Q: The target is the iron chaperone frataxin from Bacillus subtilis: MDVFSEYLAGIADPFHRERTEEVLTWIKNKYPNLHTEIKWNQPMFTDHGTFIIGFSVSKKHLAVAPEKVTIAHVEDDIVKAGYDYTEQLIRIPWNGPVDYTLLEKMIEFNILDKADCSTFWRK

The starting antibody Fv, with heavy (HC) and light (LC) chains each numbered sequentially, is: VH: EVQLVQSGAEVKKPGESLKISCKGSGYDFTNAGIGWVRQMPGKGLEWMGLIYPDSGFTEYSPSFQGQVTISADKSITTAYLQWSSLKASDTAMYYCARITNPFTYIYDSWGQGTLVTVSS VL: DIVMTQTPLSSPVTLGQPASISCRSSQSFSRELTDILVSWLQQRPGQPPRLLIYEASTRASGVPDRFSGSGAGTDFTLKISRVEAEDVGVYYCMQTSKRPHTFGGGTKVEIK

A: All structures and binding outcomes here are computed, not measured.

Q: HC N31 hydrogen-bonds to target W40 and N41, and LC T58 grazes target K59. Should I prioritize N to L at HC position 31 with T to E at LC position 58?

A: No, predicted binding falls sharply. The mutant has no reliable pose, so lost hydrogen bonding is only a possible cause.

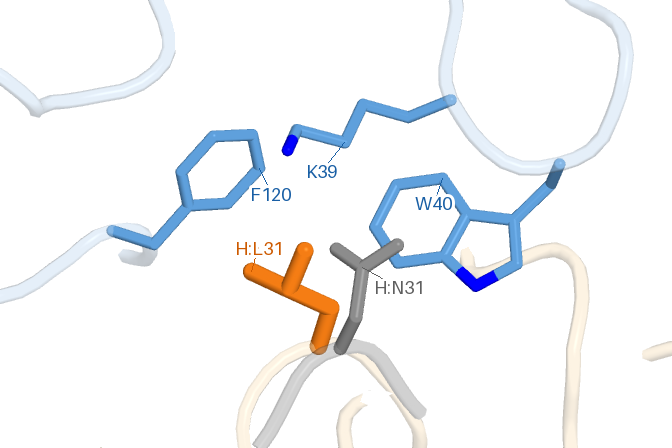
N to L at HC position 31, old binder overlaid on the new pose, with the old side chain gray, the new orange, and target K39, W40 and F120 blue. The close-ups each come from a single predicted structure, whose polar contacts are dashed; the description keeps to bonds found in a majority of the models.

Q: HC T30 brushes target W40. What happens with T to W at HC position 30 plus N to D at HC position 31?

A: Binding likely goes down. HC D31 keeps the bond to target W40's backbone but loses the W40 packing and N41 bond, and the added tryptophan apparently offers little in return.

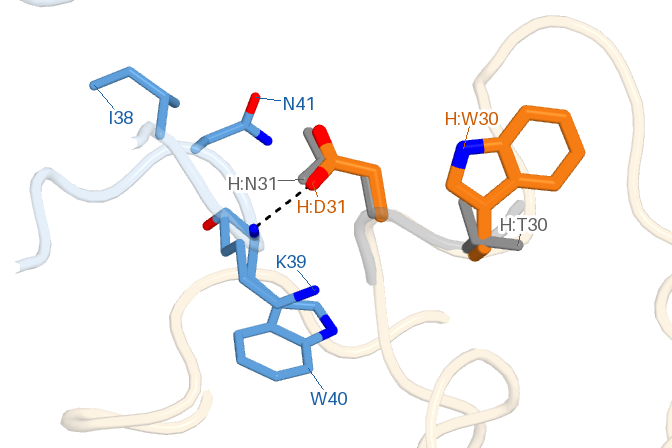
The replacements at HC positions 30 and 31, near target W40 and N41.

Q: HC F57 rests against target W121, while LC R31 contacts target Y85 and salt-bridges E75. Is F to W at HC position 57 with R to V at LC position 31 bad news?

A: No, the prediction is neutral. Both new residues preserve the packing, which may matter more than the lost salt bridge.

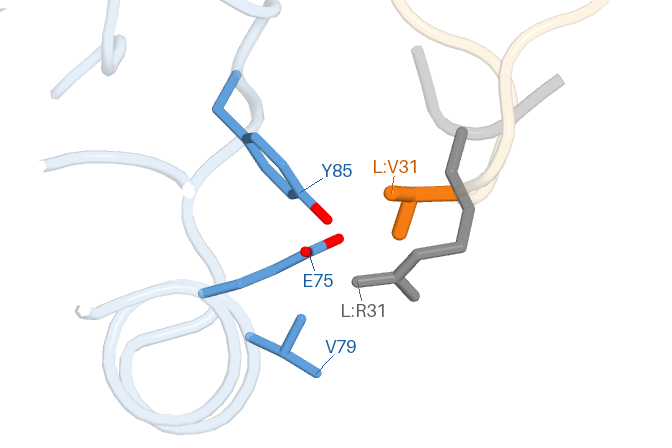
R to V at LC position 31, with target E75, V79 and Y85.

Q: HC P102, like HC N31, lies against target W40. Which way does binding move with N to K at HC position 31 and P to V at HC position 102?

A: Downward, in the prediction. Valine reaches target W40 and W121, but lysine loses asparagine's hydrogen bonds, a plausible cost.

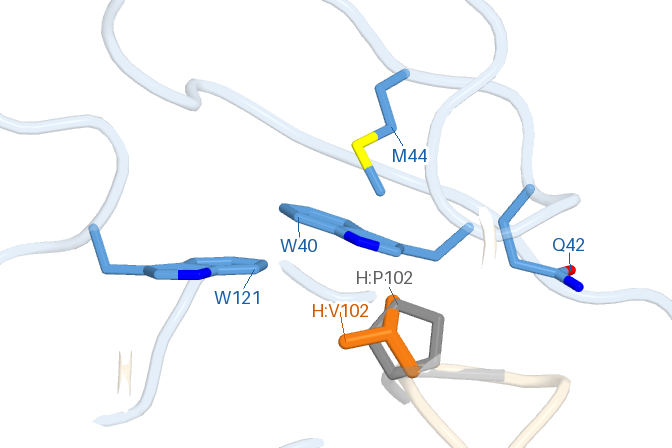
P to V at HC position 102, with target W40, Q42, M44 and W121.

Q: HC N101 touches target Q42 and hydrogen-bonds to S56. Would N to I at HC position 101, again with P to V at HC position 102, strengthen the grip?

A: No, the modelled grip is much weaker. Isoleucine touches both target residues but cannot form that side-chain bond, and HC F103 loses target Q42 and M44. Together, the replacements may unseat the loop.

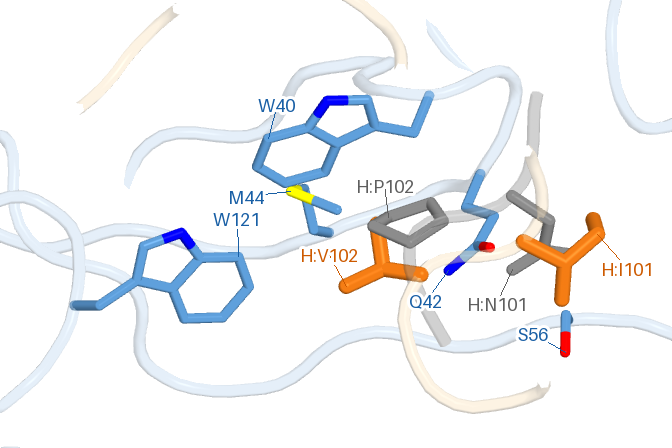
The replacements at HC positions 101 and 102, with target W40, Q42 and S56.

Q: HC Y105 and LC S97 each skim target Q88. Suppose we introduce Y to F at HC position 105 and S to N at LC position 97?

A: Binding likely improves, and this mutant becomes the parent sequence. HC F105 settles against target Q88 and LC N97 against target T86, so closer packing from either may explain it.

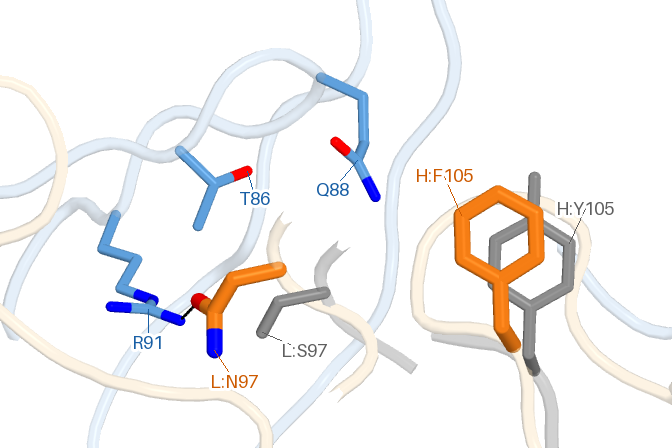
The replacements at HC position 105 and LC position 97, with target T86, Q88 and R91.

Q: Here HC N31 bonds to target W40, and HC N101 to target S56. Should I prioritize N to D at both HC positions 31 and 101?

A: There is no particular reason to; predicted binding is about the same. HC D31 still bonds to target W40, and HC D101 bonds to target Q42 instead. Aspartate's similar size and polarity may suffice.

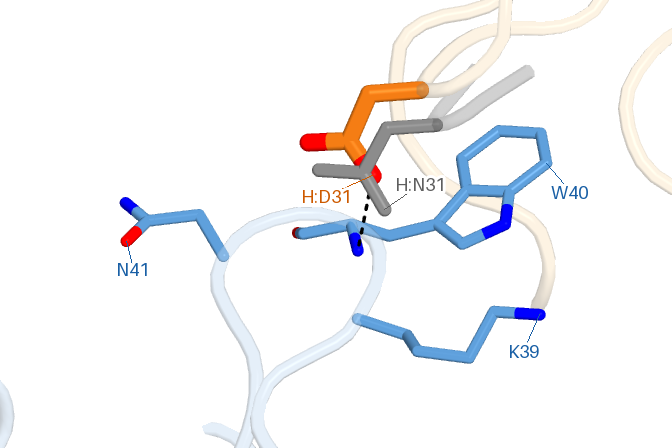
N to D at HC position 31, with target K39, W40 and N41.

Q: HC D54 only just reaches target K39. What happens with D to G at HC position 54 plus N to D at HC position 101?

A: Predicted binding drops steeply, leaving no dependable pose. Since HC D101 is tolerated in the previous mutant, suspicion falls on glycine, which removes a charge and may loosen its loop, or on the combination.

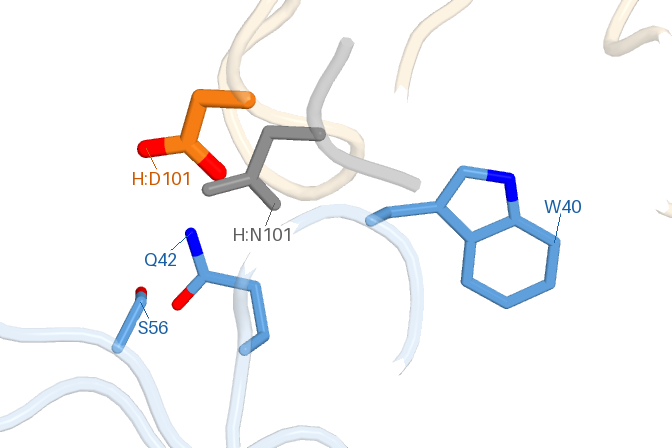
N to D at HC position 101, with target W40, Q42 and S56.

Q: HC Y52 leans on target W40 and W121; LC F29 has no stable target contact. Is Y to D at HC position 52 with F to L at LC position 29 bad news?

A: No, good news: predicted binding rises, making this the parent sequence. HC D52 still touches target W40 and adds a salt bridge to K39, while LC L29 merely grazes target T86. Charge pairing plausibly helps, though neither replacement appears alone.

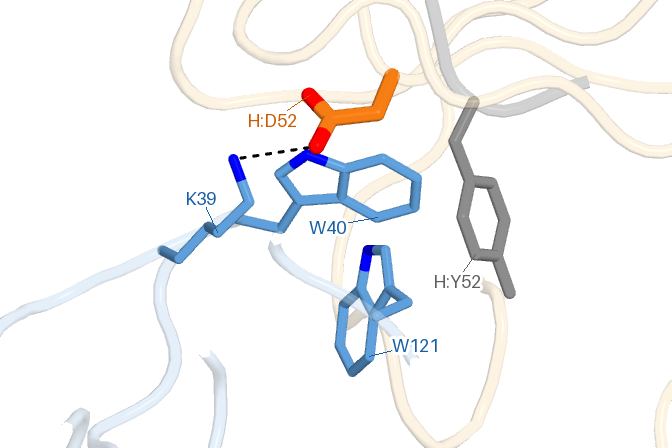
Y to D at HC position 52, with target K39, W40 and W121.

Q: LC R31 now sits against target Y85, and LC T58 still grazes target K59. Which direction does binding take with R to S at LC position 31 and T to N at LC position 58?

A: Downward, as computed. Serine bonds to target D84 but gives up the Y85 packing, and asparagine hardly reaches target K59. LC E55 also loses its bond to target S58; either loss could matter.

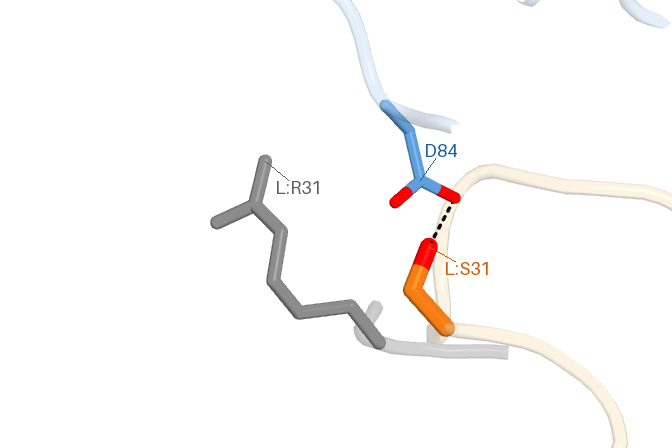
R to S at LC position 31 near target D84, with the old binder overlaid on the new pose.

Q: HC N31 bonds to target W40 and N41, while HC G56 makes no lasting contact. Would N to D at HC position 31 with G to S at HC position 56 tighten the grip?

A: No, expected binding stays roughly level. Aspartate loses target N41 but touches K39 and keeps the W40 backbone bonds, which seems enough. Serine stays unengaged.

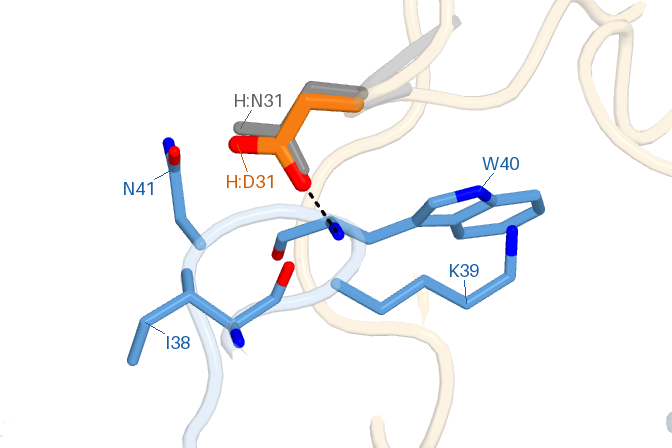
N to D at HC position 31, with target I38, K39, W40 and N41.

Q: Suppose we make F to Y at HC position 57, against target W121, and T to N at LC position 58, at the edge of target K59?

A: Predicted binding probably weakens, though this is uncertain. Tyrosine keeps the packing and asparagine bonds to target K59, but LC E55 again loses target S58, a possible cause.

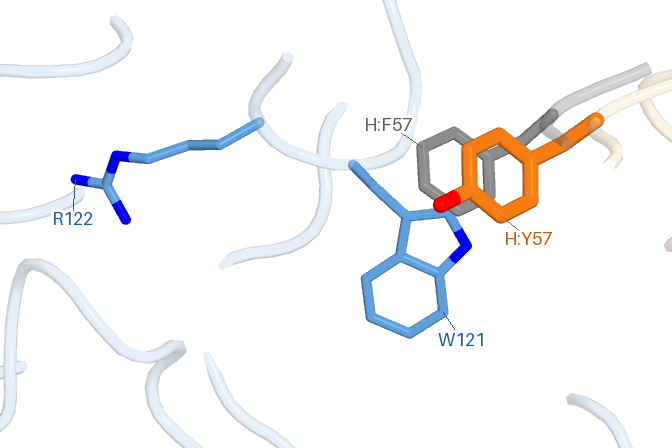
F to Y at HC position 57, with target W121 and R122.

Q: LC I36 lightly touches target R91. Should I prioritize I to A at LC position 36 with that same T to N at LC position 58?

A: Yes, predicted binding rises, and this becomes the parent sequence. Both residues remain marginal, so their own contacts don't explain it. New bonds from LC L29 to target R91 and LC R31 to target G82 suggest the loop resettles.

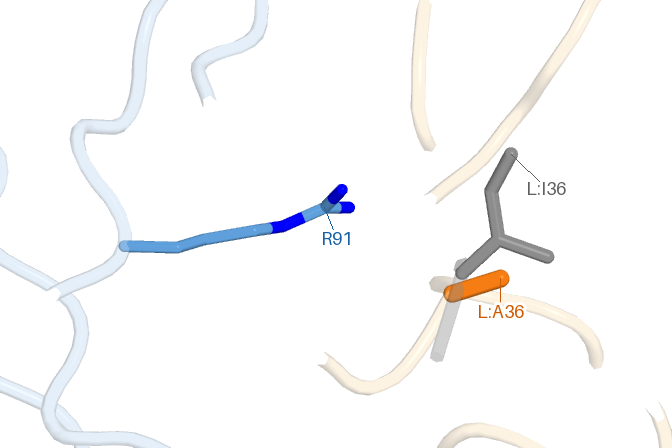
I to A at LC position 36, with target R91.

Q: LC L37 brushes target L89 and R91, and LC E55 bonds to target S58. What happens with L to F at LC position 37 and E to S at LC position 55?

A: Binding likely goes far down. Phenylalanine presses against target T86 and L89, serine loses contact, and the pose shifts, breaking HC N101's bond to target S56. Added bulk, the missing glutamate or both may be responsible.

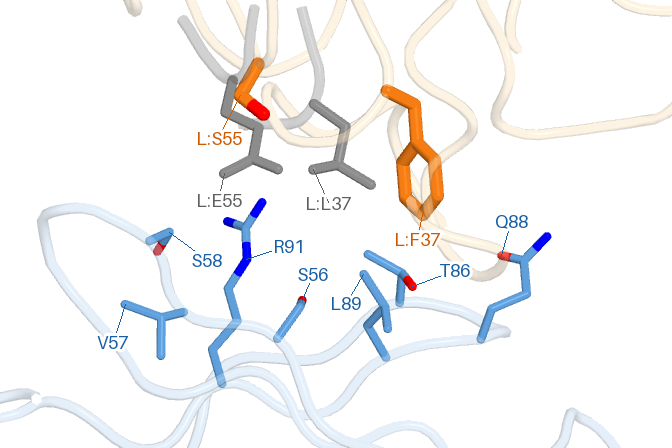
The replacements at LC positions 37 and 55, with target S58, T86, L89 and R91.

Q: Which design ranks highest overall?

A: The current parent sequence, predicted to bind far better than the start. Its HC carries Y to D at position 52 and Y to F at 105. Its LC carries F to L at position 29, I to A at 36, T to N at 58 and S to N at 97: VH: EVQLVQSGAEVKKPGESLKISCKGSGYDFTNAGIGWVRQMPGKGLEWMGLIDPDSGFTEYSPSFQGQVTISADKSITTAYLQWSSLKASDTAMYYCARITNPFTFIYDSWGQGTLVTVSS VL: DIVMTQTPLSSPVTLGQPASISCRSSQSLSRELTDALVSWLQQRPGQPPRLLIYEASNRASGVPDRFSGSGAGTDFTLKISRVEAEDVGVYYCMQTNKRPHTFGGGTKVEIK

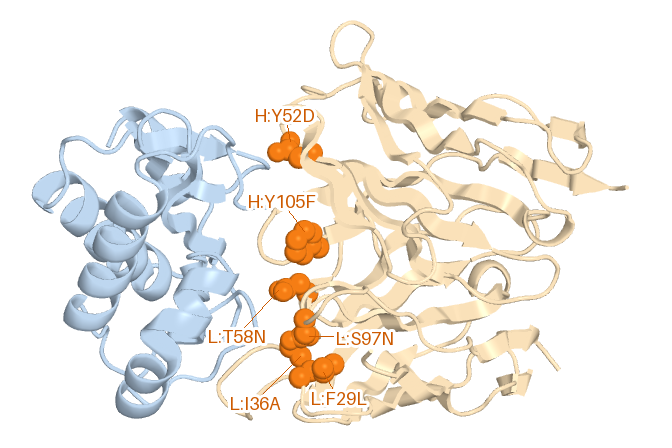
The final complex, target pale blue and binder pale orange, with side chains that differ from the start as orange spheres.

Q: What does this target want from a binder?

A: The predictions favor a hydrophobic center, with HC F103 against target M44, F51 and F55, HC P102 against target W40, and HC F57 against target W121. Around it, they favor small hydrogen-bonding side chains at HC positions 31 and 101, and acidic ones at HC positions 52 and 54, facing target K39. They also favor keeping LC E55 bonded to target S58, and the loop around LC A36 close to target H61, D84 and R91.

They argue against leucine or lysine at HC position 31, glycine at HC 54, isoleucine at HC 101, valine at HC 102, and LC F37 combined with LC S55. Because the replacements come in pairs, each single-position preference remains an inference.